The target is the energy transducer TonB from a Rhodothermaceae bacterium. Its binding site is an exposed strand near the C-terminus, together with a neighboring hydrophobic surface and several basic side chains.

Target sequence: MTRVLLLFSILVGTSACSTPQTIVSTTNDSEVLEGDELRDKMPELIGGIGGLQRHVNPRVCPYDGRVIVIFVVDENGNVTEPRVQQSLGDGCDQEAIRVMTEHAKFIPGQQHGRPIQVTMTLPIIFKKR

Starting design, an 84-residue minibinder: EEYYALIFLSPKESDKPPPTKEMLYRYYYLPYLERVEEEDNKEDVIEDGEDYIDMIREFFDVENEDVKEIIKMLEDLVEEIKNQ

The predicted pose of the binder on its target:
Amino acid sequence: MTRVLLLFSILVGTSACSTPQTIVSTTNDSEVLEGDELRDKMPELIGGIGGLQRHVNPRVCPYDGRVIVIFVVDENGNVTEPRVQQSLGDGCDQEAIRVMTEHAKFIPGQQHGRPIQVTMTLPIIFKKR
Amino acid sequence: EEYYALIFLSPKESDKPPPTKEMLYRYYYLPYLERVEEEDNKEDVIEDGEDYIDMIREFFDVENEDVKEIIKMLEDLVEEIKNQ
Repeated sequence: MTRVLLLFSILVGTSACSTPQTIVSTTNDSEVLEGDELRDKMPELIGGIGGLQRHVNPRVCPYDGRVIVIFVVDENGNVTEPRVQQSLGDGCDQEAIRVMTEHAKFIPGQQHGRPIQVTMTLPIIFKKR
Repeated sequence: EEYYALIFLSPKESDKPPPTKEMLYRYYYLPYLERVEEEDNKEDVIEDGEDYIDMIREFFDVENEDVKEIIKMLEDLVEEIKNQ
């Protein structure tokens, strides 16, 4: 059911699919690639947000609300010292930390083409539906 | 039994490195699209989209052109769902 809606919405809303082949092929590929490799980049979550989200067991959190986890992605892409910045309650907080510790891995952030440490936050909204 | 979690990812120090359109797309727009595909309940999907928009406004500079564009894309998608 929902998948039919996504096909409709994606095709209309993003038109980004129609631009990549035209713009990329007409620019100077070597200069663009060199520039992209030297640009500052945020860490990139391996497996994406959806992949990480599937590891969350929301049943251990009896509350509706938000947990904010703060953590560092180091130069190797590892999550270090995840900690709760905004608490919702023990079950919720513990699950947020567990997911980050057990399942979160990143491509490290870069500055001038070199890996750097980046401090990140991960807000999780728990909802009963 | 319906328990659910939305996950967001934001830099703590947004000026180092600055957000890019690609980062905002990967961490906000694309996850919302995946959410819309997976969830059958339109009211829940609309609420989730508004939560994504609110989170961007909380963690990023709304005067940034890339932030404005991602918010507009999310708002347009949420509005399209509302009109179905």

The binder's first strand pairs with the target strand running from T119 to R129. Binder helix 1 lies against target M42, E44 and I49, while helix 2 covers P123 and I125 and faces R66, K127 and R129. All structures and outcomes here are computed predictions rather than measurements. Each variant makes one change to the binder and is compared with the best design so far.

## V36H

Does V36H damage the interface between the binder and the target?

Prediction: No, binding likely holds. Position 36 is in helix 1, and neither valine nor histidine makes lasting contact with the target, which fits the lack of effect. The change is not kept.

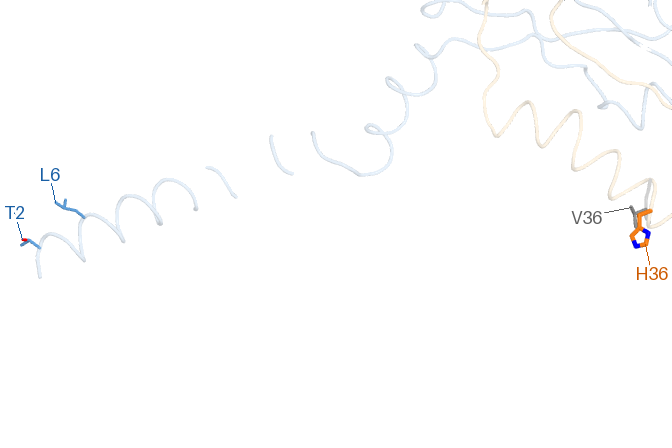
V36H near target T2 and L6, with the old side chain in gray, the new one in orange and target residues in blue. Only one of the repeated predictions is pictured each time, with dashes for its possible hydrogen bonds; the text follows the consensus of the predictions, so the two can differ.

## S10Q

True or false: the S10Q variant binds less tightly than the best design so far.

Prediction: True, it is expected to bind less tightly. At the end of the binder strand, glutamine preserves backbone pairing with target T121 but loses a further hydrogen bond to that residue. It settles against target P123, which binder F59 no longer touches, so the longer side chain may crowd this spot. Serine stays.

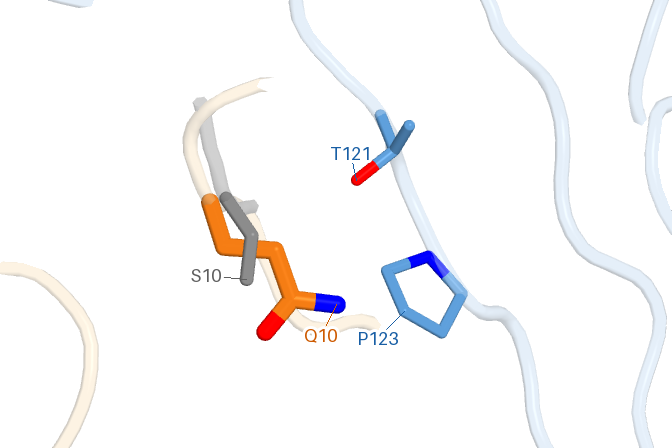
S10Q with target T121 and P123.

## E2D

Is binding preserved in the E2D variant?

Prediction: Yes, it is essentially preserved in the model. At the start of the strand, aspartate maintains the backbone hydrogen bond with target R129 and adds a salt bridge to R59. An ion pair at the edge of an interface may be worth little because water competes for both charges. The change is not kept.

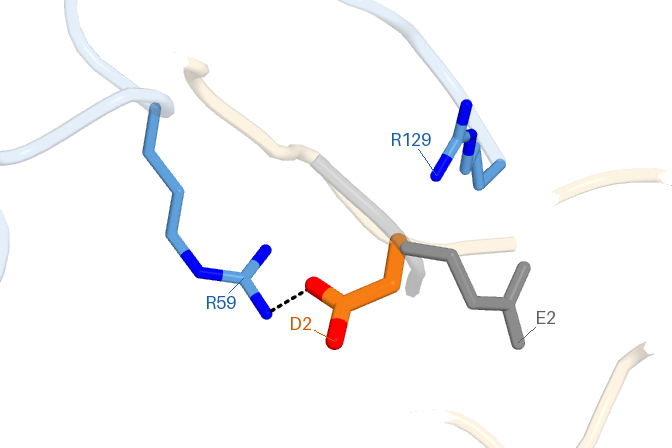
E2D with target R59 and R129.

## D44Y

Would D44Y give a better binder than the best design so far?

Prediction: Yes, a better binder is expected. In helix 2, aspartate forms a salt bridge and a backbone hydrogen bond with target R129. Tyrosine gives these up but still rests against the arginine. An aromatic ring offers arginine a broad surface, and removing a charge may also ease repulsion with binder E47 and D48. D44Y is carried forward.

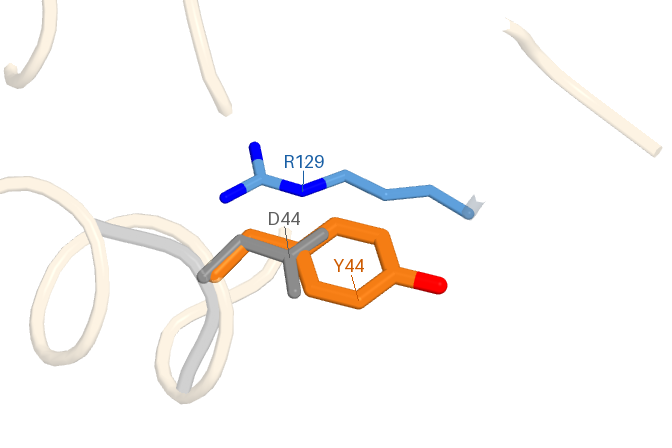
D44Y with target R129.

## S10I

Does S10I make the binder bind the target better?

Prediction: No, it likely binds worse. Isoleucine retains the hydrogen bonds to target T121, yet like glutamine it meets P123 while binder F59 loses its contact there. The same result from a polar and a nonpolar replacement suggests that size is the problem. Serine stays.

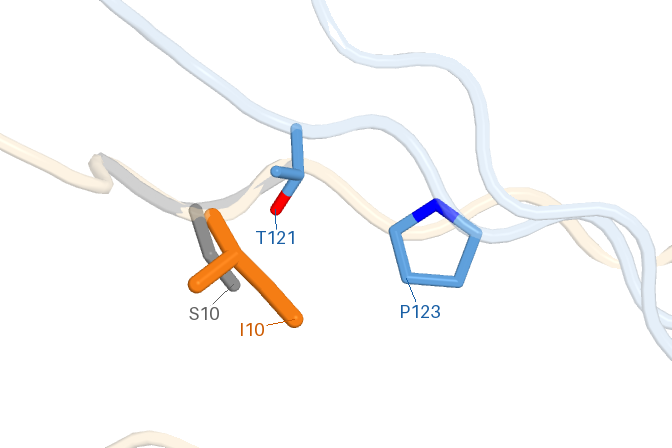
S10I with target T121 and P123.

## L6F

Does L6F harm the interface?

Prediction: Yes, binding likely suffers. In the middle of the strand, leucine pairs through its backbone with target I125 and leans on K127. Phenylalanine does neither and only grazes P123. The hydrogen bond from binder Y4 to target Q53 also goes, as does the contact between binder F8 and target I125. The ring seems to unseat the strand, and leucine stays.

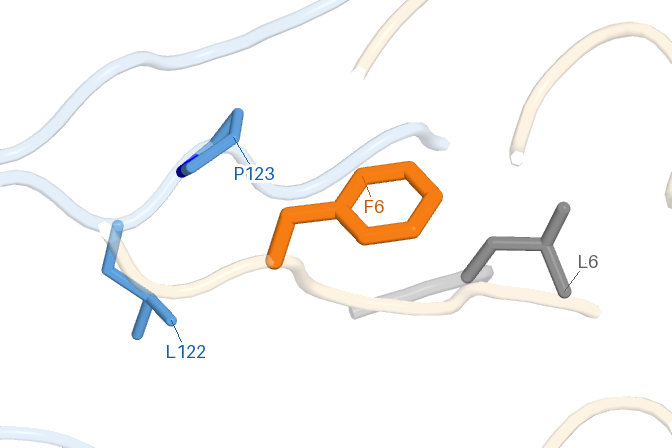
L6F with target L122 and P123, the old binder laid onto the new pose.

## L6I

True or false: the L6I variant binds less tightly than the best design so far.

Prediction: False; modelled binding is roughly equal. Isoleucine loses the contact with target K127 but preserves backbone pairing with I125, which suggests that the pairing matters more. With nothing gained, the change is not kept.

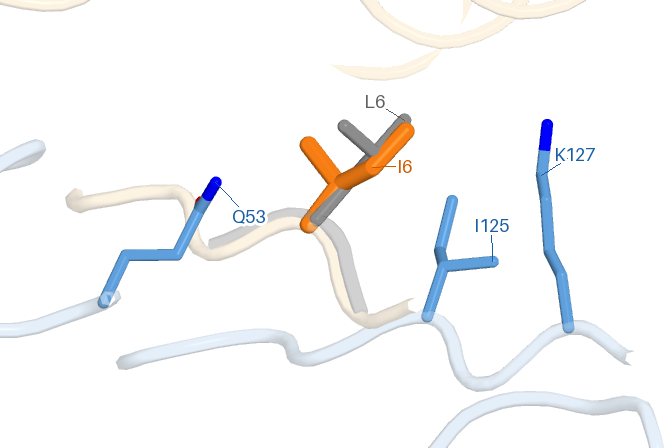
L6I with target Q53, I125 and K127, the old binder laid onto the new pose.

## F59E

Is binding preserved in the F59E variant?

Prediction: No, it is likely reduced. Phenylalanine in helix 2 lies against target P123, whereas glutamate only brushes T121. A carboxylate is probably a poor substitute for an aromatic ring over a nonpolar proline. Elsewhere, binder Y3 shifts from target R59 toward P62 and Y63. Phenylalanine stays.

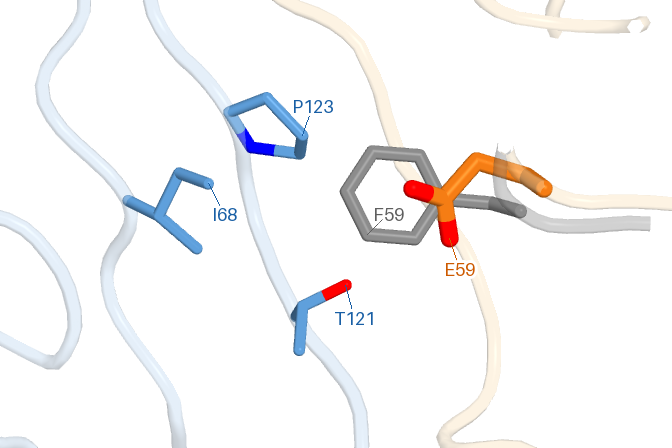
F59E with target I68, T121 and P123.

## L6W

Would L6W give a better binder?

Prediction: No, a worse binder is expected. Tryptophan loses leucine's backbone bond with target I125 and makes only glancing contact with Q53 and the target strand. Binder Y4 again loses its hydrogen bond to target Q53. Taken with L6F and L6I, this suggests that strand pairing accommodates a medium aliphatic side chain here but not a bulky ring. Leucine stays.

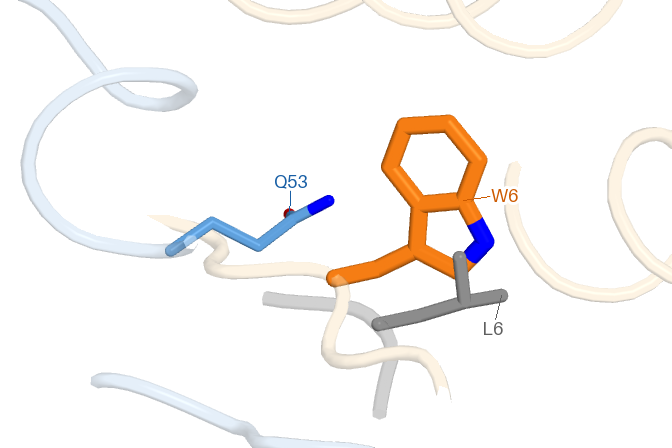
L6W with target Q53, the old binder laid onto the new pose.

## Y3N

Does Y3N improve binding?

Prediction: No, computed binding stays about the same. Tyrosine, early in the strand, touches target P58, R59 and K128, and asparagine still reaches P58 and K128. Binder L9 also loses contact with target I49 and L122, at no evident net cost. The ring appears dispensable, but the change is not kept.

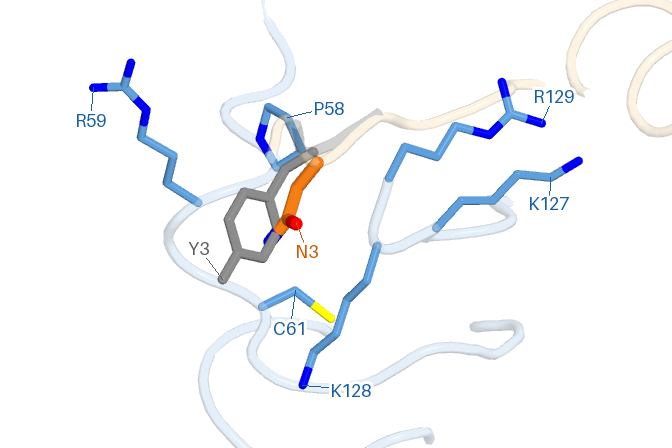
Y3N with nearby target residues, including P58, R59 and K128.

## Y44E

Does Y44E damage the interface?

Prediction: Yes, binding likely suffers. Glutamate remains against target R129 and restores a salt bridge, yet fares worse than tyrosine, as aspartate does. This helix 2 position seems to prefer a neutral aromatic side chain to another acid, even opposite an arginine. Tyrosine stays.

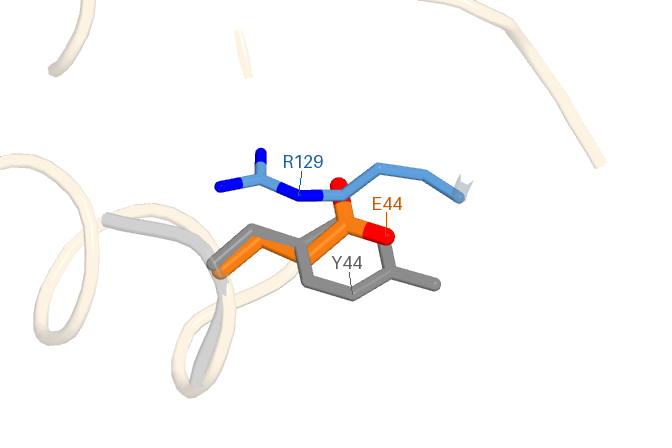
Y44E with target R129.

## M23Y

True or false: the M23Y variant binds less tightly than the best design so far.

Prediction: False; it is expected to bind more tightly. Both side chains reach from helix 1 to target M42, and the ring may cover that methionine better. Other contacts shift too: binder S10 meets target P123 and binder P11 gains a backbone hydrogen bond to target T121, while binder I7 and L9 lose some contact with the target helix. The contacts do not single out a cause. M23Y is carried forward alongside D44Y.

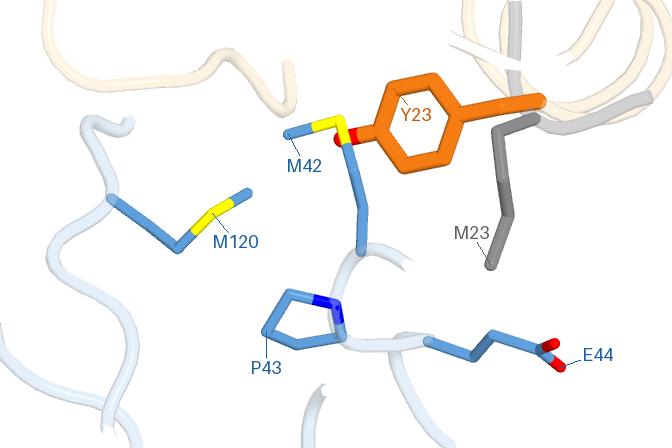
M23Y with target M42, P43, E44 and M120.

## Y4E

Is binding preserved in the Y4E variant?

Prediction: Yes, modelled binding is essentially preserved. This strand position holds its backbone pairing with target K127 and trades a hydrogen bond to Q53 for a salt bridge with R129. Gains and losses along the rest of the strand appear to balance as well. The change is not kept.

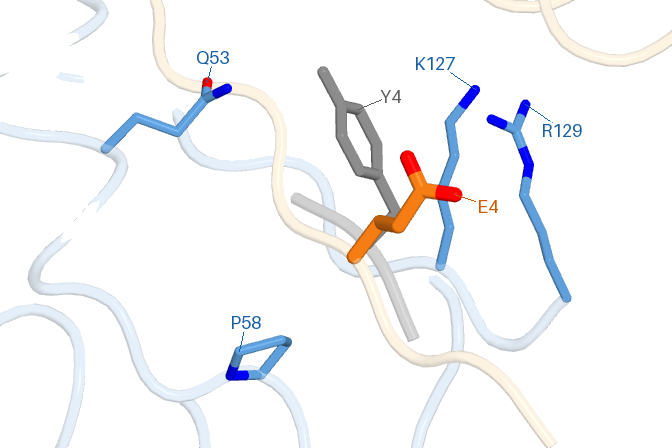
Y4E with target Q53, P58, K127 and R129.

## F8I

Would F8I give a better binder than the best design so far?

Prediction: No, a far worse binder is expected. Phenylalanine extends from the binder strand over target P123 and I125. Isoleucine maintains the backbone bond with P123 but loses that side-chain packing, and the contacts gained by binder S10 and P11 disappear. Pairing alone seems insufficient here without a broad ring covering the nonpolar patch. Phenylalanine stays.

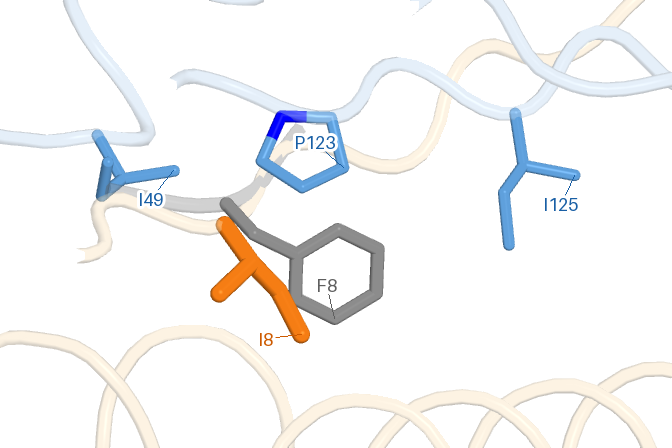
F8I with target I49, P123 and I125.

## Y4W

Does Y4W make the binder bind better?

Prediction: No, it likely binds worse. Tryptophan still pairs with target K127 and rests on R129, but lacks tyrosine's hydrogen bond to Q53. Y4E loses that bond without harm, so perhaps its salt bridge compensates in a way that the larger ring cannot. Tyrosine stays.

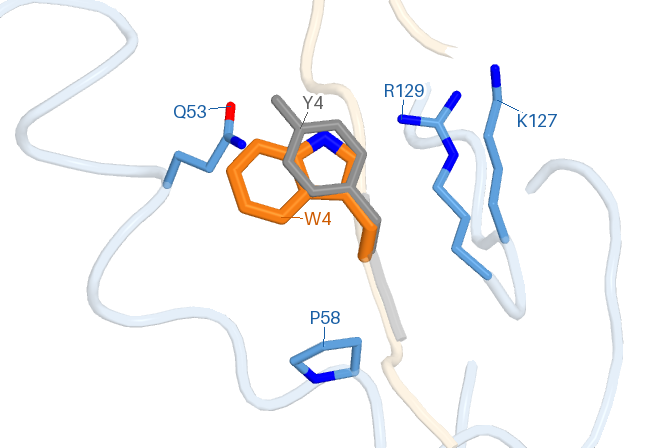
Y4W with target Q53, P58, K127 and R129.

## D66N

Does D66N harm the interface?

Prediction: No, it likely benefits binding. Position 66 lies in helix 3, where neither aspartate nor asparagine has a stable contact with the target. The change removes a negative charge, but the contacts do not explain the gain. D66N is carried forward with D44Y and M23Y.

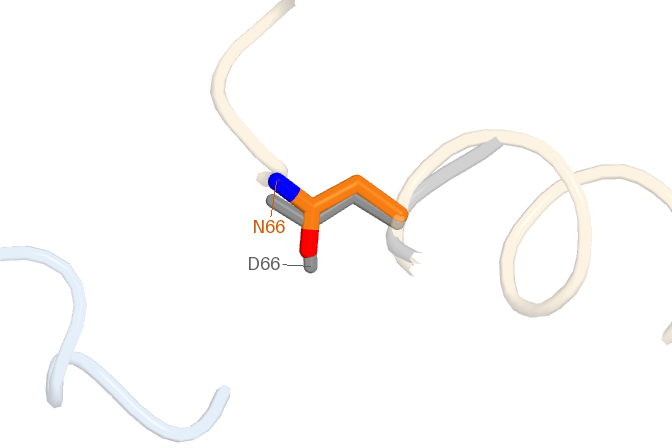
D66N, the old binder laid onto the new pose, with no target residue close enough to be drawn.

## Y3W

True or false: the Y3W variant binds less tightly than the best design so far.

Prediction: True, it is expected to bind far less tightly. Tryptophan remains on target P58 and K128, leaves R59, and reaches P62, Y63 and K127. Losing R59 is unlikely to be the whole cause, since Y3N loses it harmlessly. The larger ring may instead shift the strand, as contacts also rearrange at binder S10, P11 and K12. Tyrosine stays.

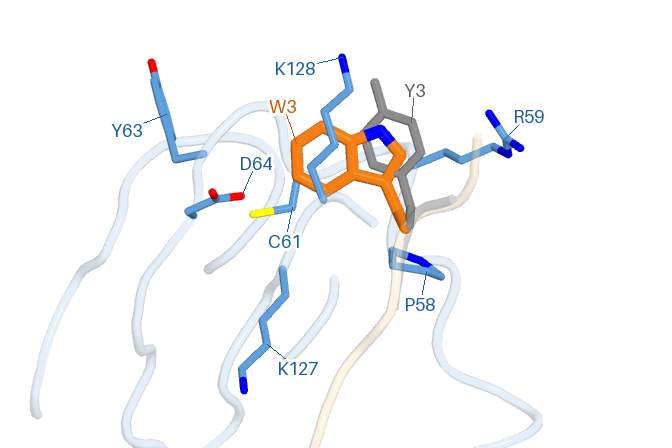
Y3W with nearby target residues, including P58, R59, Y63, K127 and K128.

## What this target wants

The best design overall combines M23Y, D44Y and D66N. It is predicted to bind far better than the starting design, and its interface is modelled with confidence.

Final sequence: EEYYALIFLSPKESDKPPPTKEYLYRYYYLPYLERVEEEDNKEYVIEDGEDYIDMIREFFDVENENVKEIIKMLEDLVEEIKNQ

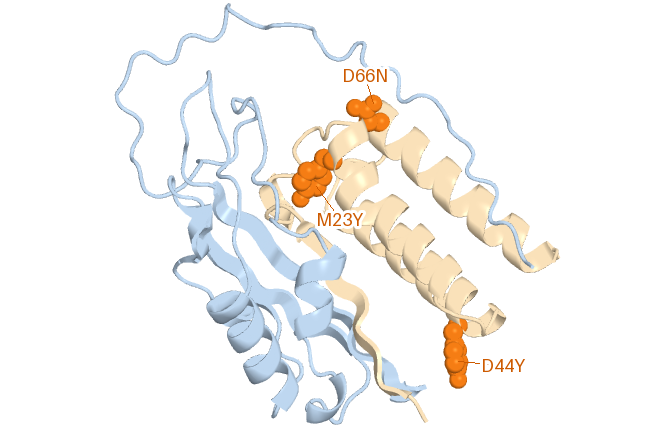
The final complex, with the target in pale blue, the binder in pale orange and the side chains that differ from the start as orange spheres.

The predictions favor a binder strand whose backbone, at positions 2, 4, 6, 8 and 10, pairs with target R129, K127, I125, P123 and T121. Along it they favor leucine or isoleucine at 6, a small serine at 10 and especially phenylalanine at 8, which shares target P123 with binder F59. Binder I7 and L9 cover the neighboring hydrophobic surface, and binder E47, D48, D51 and E58 form salt bridges with the target's basic residues, although no variant tests these positions.

Outside the strand, the predictions favor tyrosine at 23 against target M42, tyrosine at 44 against target R129 and, for unclear reasons, asparagine at 66. Binder positions 2 and 36 tolerate the changes tried, as 3 tolerates asparagine and 4 glutamate. The predictions argue against aromatic rings at 6, tryptophan at 3 or 4, isoleucine at 8, larger side chains at 10, and acids at 44 or 59.